# Designing a minibinder for a HypC/HybG/HupF family hydrogenase formation chaperone

Target, from Actinomycetes: MCLGIPGQVIELVDTGPHLAKVEVNGIKRTISIRLLAEQNVVAGDWVLVHVGFAMAKIDQHEADLTLDAVKKMGQSYFDELDAFQSTAII

Starting binder: SELMRVWRKSIANLIAYNRNGGKVPAKLVRSTMRQLKRLAKSPDAETRRIARSLISIFRKLFQ

Predicted complex (target, then binder):
Amino acid sequence: MCLGIPGQVIELVDTGPHLAKVEVNGIKRTISIRLLAEQNVVAGDWVLVHVGFAMAKIDQHEADLTLDAVKKMGQSYFDELDAFQSTAII
Amino acid sequence: SELMRVWRKSIANLIAYNRNGGKVPAKLVRSTMRQLKRLAKSPDAETRRIARSLISIFRKLFQ
Repeated sequence: MCLGIPGQVIELVDTGPHLAKVEVNGIKRTISIRLLAEQNVVAGDWVLVHVGFAMAKIDQHEADLTLDAVKKMGQSYFDELDAFQSTAII
Repeated sequence: SELMRVWRKSIANLIAYNRNGGKVPAKLVRSTMRQLKRLAKSPDAETRRIARSLISIFRKLFQ
């Protein structure tokens, strides 16, 4: 069980104030970072990704911990990856 | 646990966004609630307790 998978911010997308390109498992998608608008998200930051949204800004330790945990969840991990892969590419 | 702290961060961000007048998409509300309900059935007692508390808050804010 998890509330997202870790992804790393590649760049901010200047077509909207709250969009960022994020990489998860070699796959890159543009997601909304509107929940984190006041937290100064920058390239290189880690975030939890859930259904096209960055849910939380996390550090490297938290990303490693979360990635280890979600991989052990089996089907839940693949469901999160599938949702991320279904997010629109920009 | 450290993992529960990470998940609480996510929920706190949703709550803060909503309280500041942000519109949380229905899809995100439904998906987050589904995951919280799964956590409420965890074999870990701390996880169950926290998940149930968060479900209660979520129902109040989004129902």

All structures and binding effects here are computed, not measured, and may be mistaken.

## Mutant 1

Problem: If I introduce I11M/Y17L into the first helix of the starting binder, our incumbent, does predicted binding go down?

Solution: Yes, it drops. I11 rests against target L3, which methionine only grazes. Y17 lies against target R34 and L35, while leucine retains only L35. Binder K23 gains a backbone hydrogen bond to target R34, but thinner packing probably outweighs it.

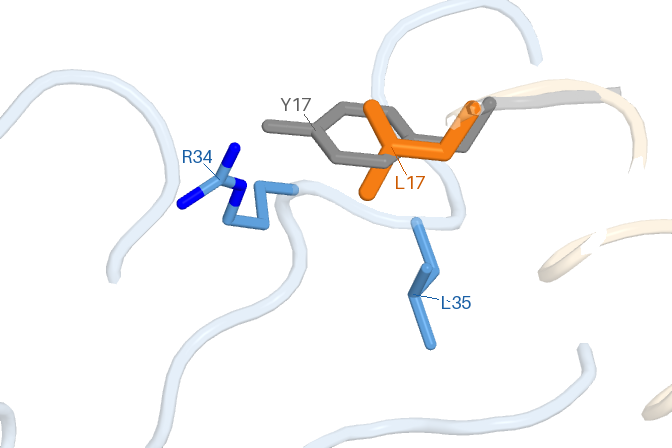
Y17L beside target R34 and L35, with the old side chain gray, the new one orange and target residues blue. Dashes in these pictures mark polar contacts in a single prediction; the text follows the consensus of the predictions, so the two can differ.

## Mutant 2

Problem: Should I expect K9Q/P25N to leave binding intact, or change it?

Solution: Change it, much for the worse, in the model. No reliable complex emerges. In the incumbent, K9 in helix 1 forms a salt bridge with target E62, and P25 in the following loop sits against target F53. Losing either the charge or the nonpolar ring could be responsible.

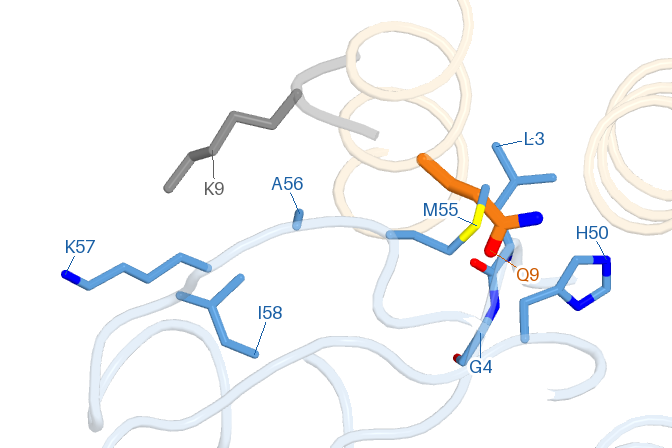
K9Q overlaid on the incumbent's pose, with target residues including A56, K57 and I58.

## Mutant 3

Problem: Suppose someone swaps in S10R/Y17M, both in helix 1. Is that a predicted upgrade?

Solution: No, a large downgrade. Where serine only brushes the target, arginine packs against target L48 and M55 and hydrogen-bonds to the target L3 backbone. M17 keeps tyrosine's partners. However, binder V6 loses target L48 and binder W7 loses target M1, so the long arginine may be crowding its neighbors.

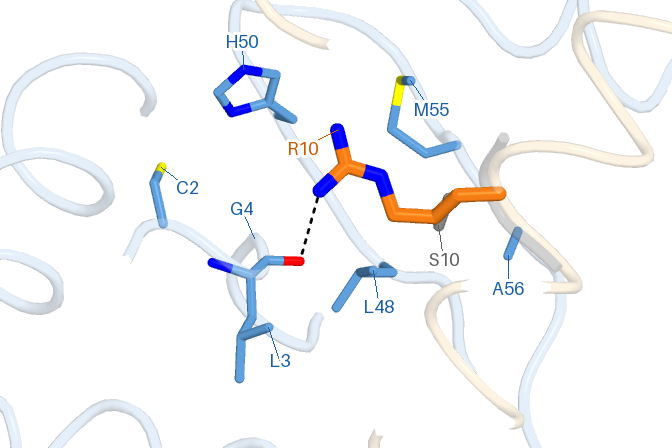
S10R with target residues including L3, L48 and M55.

## Mutant 4

Problem: With N13D/L39R, does predicted binding fall?

Solution: Yes, steeply. N13 in helix 1 touches target L36 and hydrogen-bonds to target Q39 and the M55 backbone. Aspartate is similar in shape but lacks the amide hydrogen donor, and both bonds disappear. In helix 2, R39 keeps leucine's contact with target M1, making N13D the likelier culprit, though it is not tested alone.

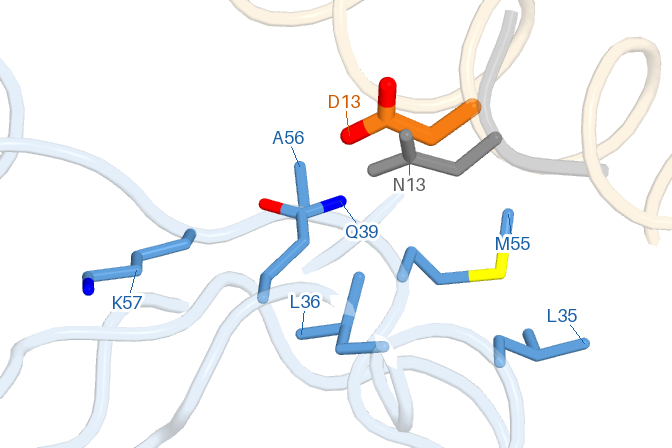
N13D with target residues including L36, Q39 and M55.

## Mutant 5

Problem: Should I expect K27W/T32W, in helix 2, to preserve binding or alter it?

Solution: Alter it, for the worse, by prediction. W27 adds target F53 to lysine's contact with target V51. W32 presses against target L3, H50 and M55, which threonine scarcely reaches. These gains do not explain the decline; perhaps the bulky rings fit awkwardly.

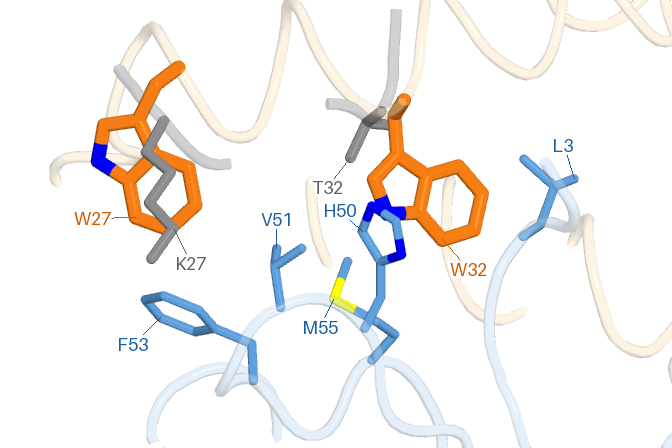
T32W and K27W with target L3, H50, V51, F53 and M55.

## Mutant 6

Problem: Say someone swaps in I11T/Q35D. Is that a step up for modelled binding?

Solution: No, a long step down. The model cannot place this mutant with confidence. I11 in helix 1 and Q35 in helix 2 both lean on target L3 in the incumbent. A smaller polar residue and a short charged one probably make a poor cradle for that leucine.

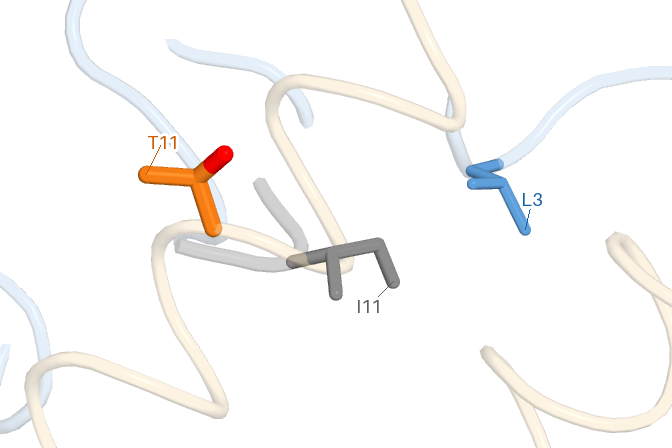
I11T overlaid on the incumbent's pose, beside target L3.

## Mutant 7

Problem: If I introduce W7K/N13I into helix 1, does predicted binding go down?

Solution: Yes, sharply. No dependable binding arrangement is found. The incumbent's W7 covers target M1, C2 and L3, a largely nonpolar patch ill suited to lysine's charge. Isoleucine cannot make N13's side-chain hydrogen bonds to target Q39 and M55. Either change could be damaging.

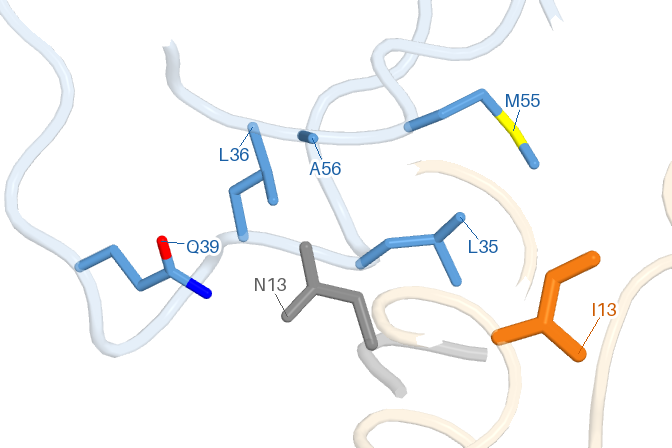
N13I overlaid on the incumbent's pose, with target residues including L36, Q39 and M55.

## Mutant 8

Problem: Is K9V/L28Q expected to leave binding intact, or change it?

Solution: Change it, with a large predicted loss. The complex is too uncertain to read. Valine cannot form K9's salt bridge with target E62. L28 in helix 2 nestles against target F53 and M55, a greasy surface that probably offers little to glutamine's amide.

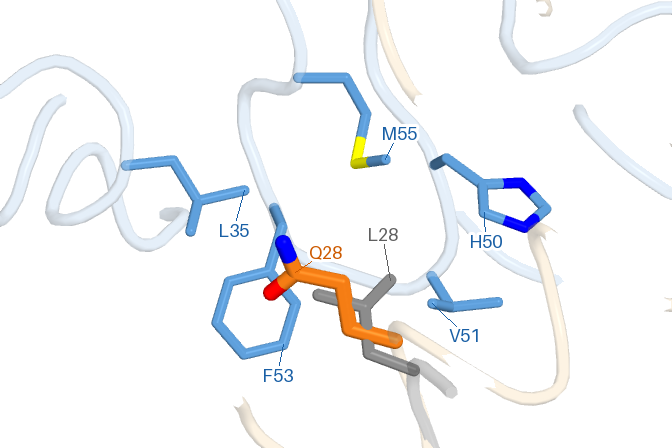
L28Q overlaid on the incumbent's pose, with target residues including F53 and M55.

## Mutant 9

Problem: Suppose someone tries L28G/Q35D, in helix 2. Is that a predicted upgrade?

Solution: No, a severe downgrade. The binder's placement is unresolved. Glycine removes the side chain that meets target F53 and M55 and may loosen the helix, while aspartate would bring a charge near target L3. Their separate costs are unknown.

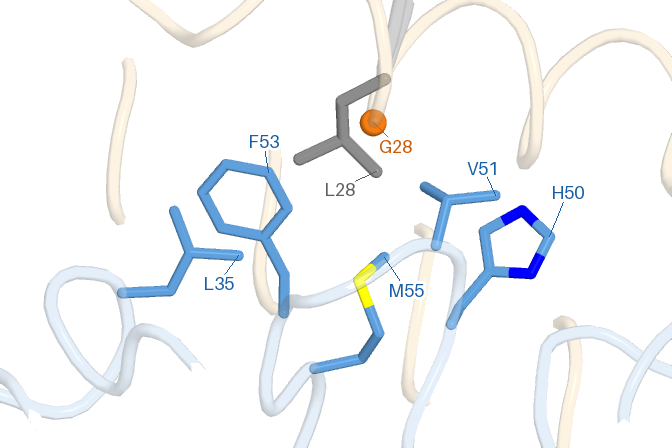
L28G overlaid on the incumbent's pose, with target residues including V51, F53 and M55.

## Mutant 10

Problem: If I make V6Y/L28K, does computed binding weaken?

Solution: Yes, greatly. The model gives no trustworthy pose. V6 in helix 1 fits against target L48 and E62, where tyrosine may be too large. Lysine at 28 would bring a charge to the nonpolar surface of target F53 and M55.

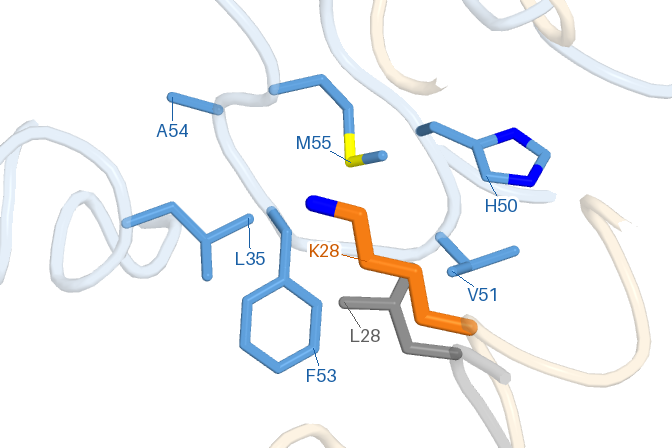
L28K overlaid on the incumbent's pose, with target residues including F53, A54 and M55.

## Mutant 11

Problem: Should I expect K9F/L39W to maintain binding, or shift it?

Solution: Shift it, far downward, according to the prediction. F9 gives up the salt bridge and only skims target A56 and E62. W39 meets target L3 in place of M1. Every replacement of K9 has fared badly, suggesting that its charge matters, although each comes with a second mutation.

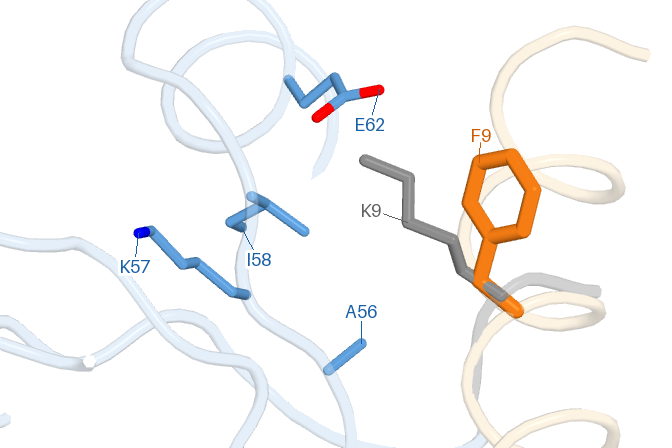
K9F with target A56, K57, I58 and E62.

## Mutant 12

Problem: Suppose someone swaps in L3H/K23A. Is that an upgrade for predicted binding?

Solution: No, more of a wash, and the incumbent stays. Early in helix 1, histidine gives up leucine's packing against target L65 and A69. Loop residue 23 contributes little contact as either lysine or alanine. Binder V6 gains target I58, and binder W7 hydrogen-bonds to the target M1 backbone, which may compensate.

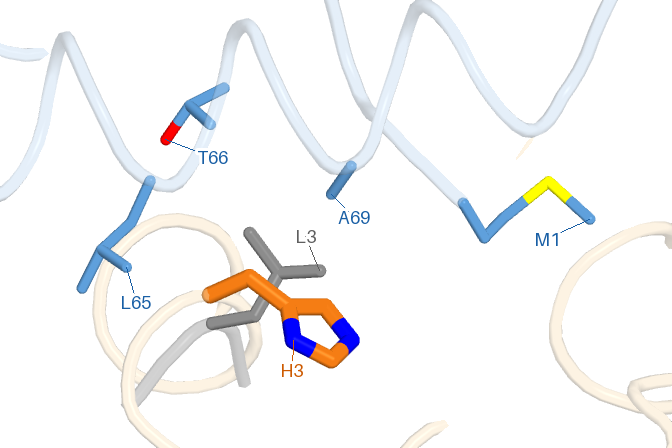
Binder L3H with target M1, L65, T66 and A69.

## Mutant 13

Problem: If I introduce L28G/S31H into helix 2, does predicted binding go down?

Solution: Yes, heavily. No convincing complex results. Glycine again strips away the packing against target F53 and M55. The small S31 both touches and hydrogen-bonds to target H50, and histidine may not fit that space.

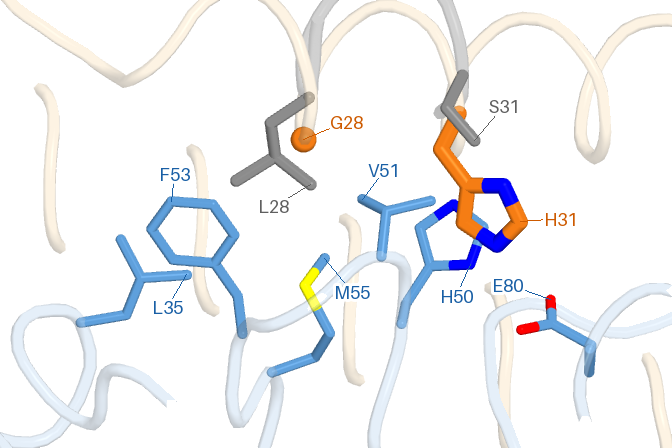
L28G and S31H overlaid on the incumbent's pose, with target residues including H50, F53 and M55.

## Mutant 14

Problem: Should I expect L28M/L39M, in helix 2, to leave binding intact or change it?

Solution: Change it, for the worse, in the model. M28 keeps target F53 and M55 and also reaches V51, but M39 no longer stays against target M1. That loss, or the cost of ordering two flexible side chains, may explain the drop.

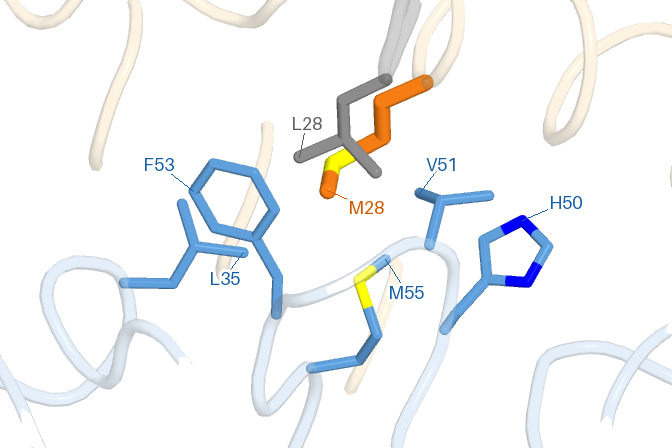
L28M with target residues including V51, F53 and M55.

## Mutant 15

Problem: Imagine swapping L14F/Y17F into helix 1. Is that a predicted improvement?

Solution: No, a major setback. F14 still meets target L35 and M55, and F17 still meets target R34 and L35, so the contacts do not account for it. Extra bulk at 14 or the missing hydroxyl at 17 might matter.

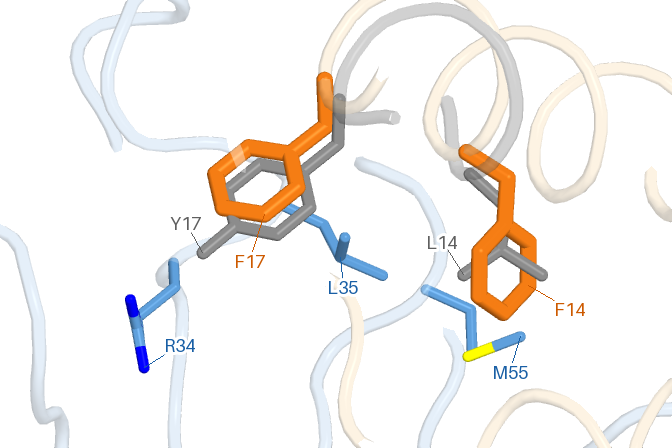
L14F and Y17F with target R34, L35 and M55.

## Mutant 16

Problem: If I introduce L28I/S53D, does predicted binding go down?

Solution: No, it goes up, and this mutant becomes the incumbent. I28 keeps target F53 and M55. Beside it, binder K27 gains target F53 and a hydrogen bond to the target V51 backbone. Binder Q35 picks up target M1, though binder V6 and W7 lose target L48 and L3, respectively.

Isoleucine may seat helix 2 better while preserving the nonpolar contact. Binder position 53, in helix 3, has no lasting target contact before or after, but an indirect effect is possible, so the credit belongs to the pair.

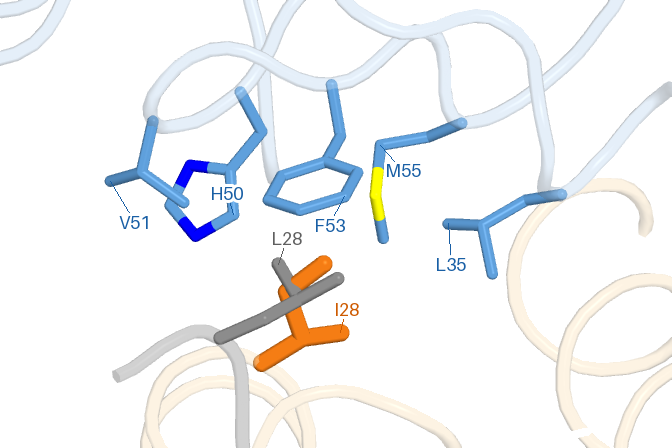
L28I with target residues including V51, F53 and M55.

## Mutant 17

Problem: Should I expect Y17E/P25E to leave the new incumbent's binding intact, or change it?

Solution: Change it, for the worse, by prediction. Both glutamates form salt bridges with target R34, with E17 still touching target L35 and E25 target F53. Other contacts shift both ways, including binder N13 losing target L36. The charge pairs may not repay the loss of tyrosine's broad ring and proline's rigidity.

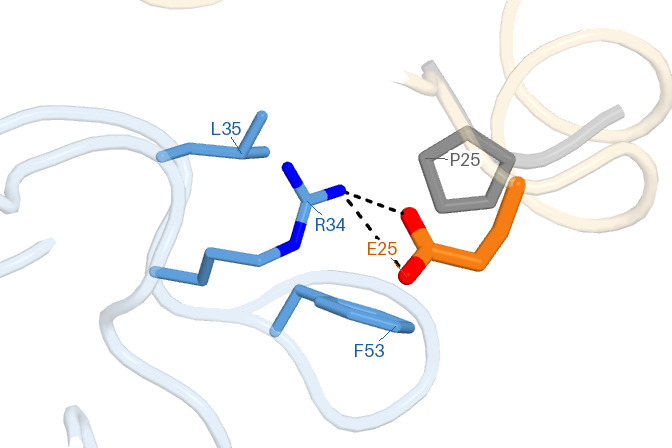
P25E with target R34, L35 and F53.

## Mutant 18

Problem: Suppose someone swaps in W7F/L54M. Is that an upgrade for predicted binding?

Solution: Yes, an upgrade, and both mutations are kept. The incumbent's W7 lies against target M1 and C2, whereas F7 rests on target L3. Binder L3 gains target M1, V6 regains target L48, and K9 adds a hydrogen bond to the target K57 backbone. The smaller ring may let helix 1 settle more snugly. Position 54 in helix 3 stays without steady target contact, but M54 cannot be ruled out as a contributor.

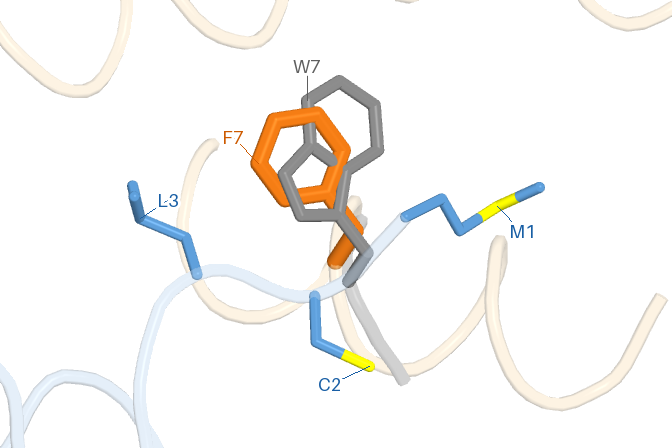
W7F with target M1, C2 and L3.

## What this target wants

The best design carries W7F/L28I/S53D/L54M. Its interface is confidently modelled, and its predicted binding is far better than the starting binder's.

Final sequence: SELMRVFRKSIANLIAYNRNGGKVPAKIVRSTMRQLKRLAKSPDAETRRIARDMISIFRKLFQ

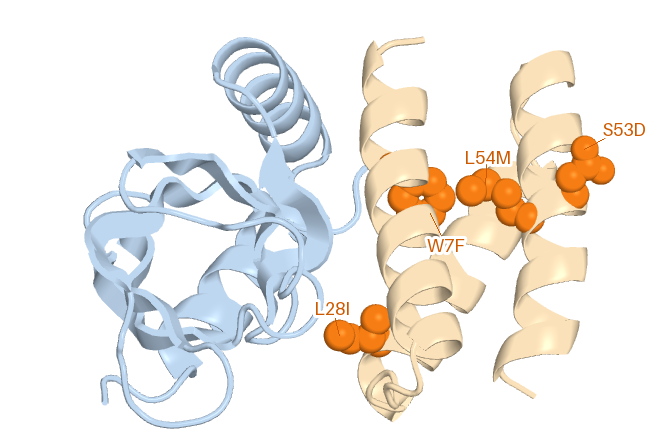
The final complex, with the target pale blue, the binder pale orange and side chains that differ from the start as orange spheres.

Because mutations come in pairs, preferences at single positions are inferences. The predictions favor a nonpolar center of moderate size: binder V6 against target L48, F7 against target L3, L14 against target L35 and M55, and I28 against target F53 and M55. At the edges, they favor keeping Y17 beside target R34 and L35, P25 on target F53, and L39 on target M1. Binder position 3 appears more forgiving.

They also favor specific polar partners: binder K9's positive charge for target E62, N13's amide for target Q39 and the M55 backbone, and S31's small hydroxyl for target H50. In the final model, binder E2, Y17 and K27 also hydrogen-bond to target H61, R34 and the V51 backbone, respectively.

The predictions argue against replacing K9 or N13, putting glycine or a polar residue at binder position 28, aspartate at 35, or extra bulk at 6, 10, 14 or 32. Added contacts and salt bridges alone do not ensure better predicted binding; this target appears to prefer a close fit that preserves its existing polar partners.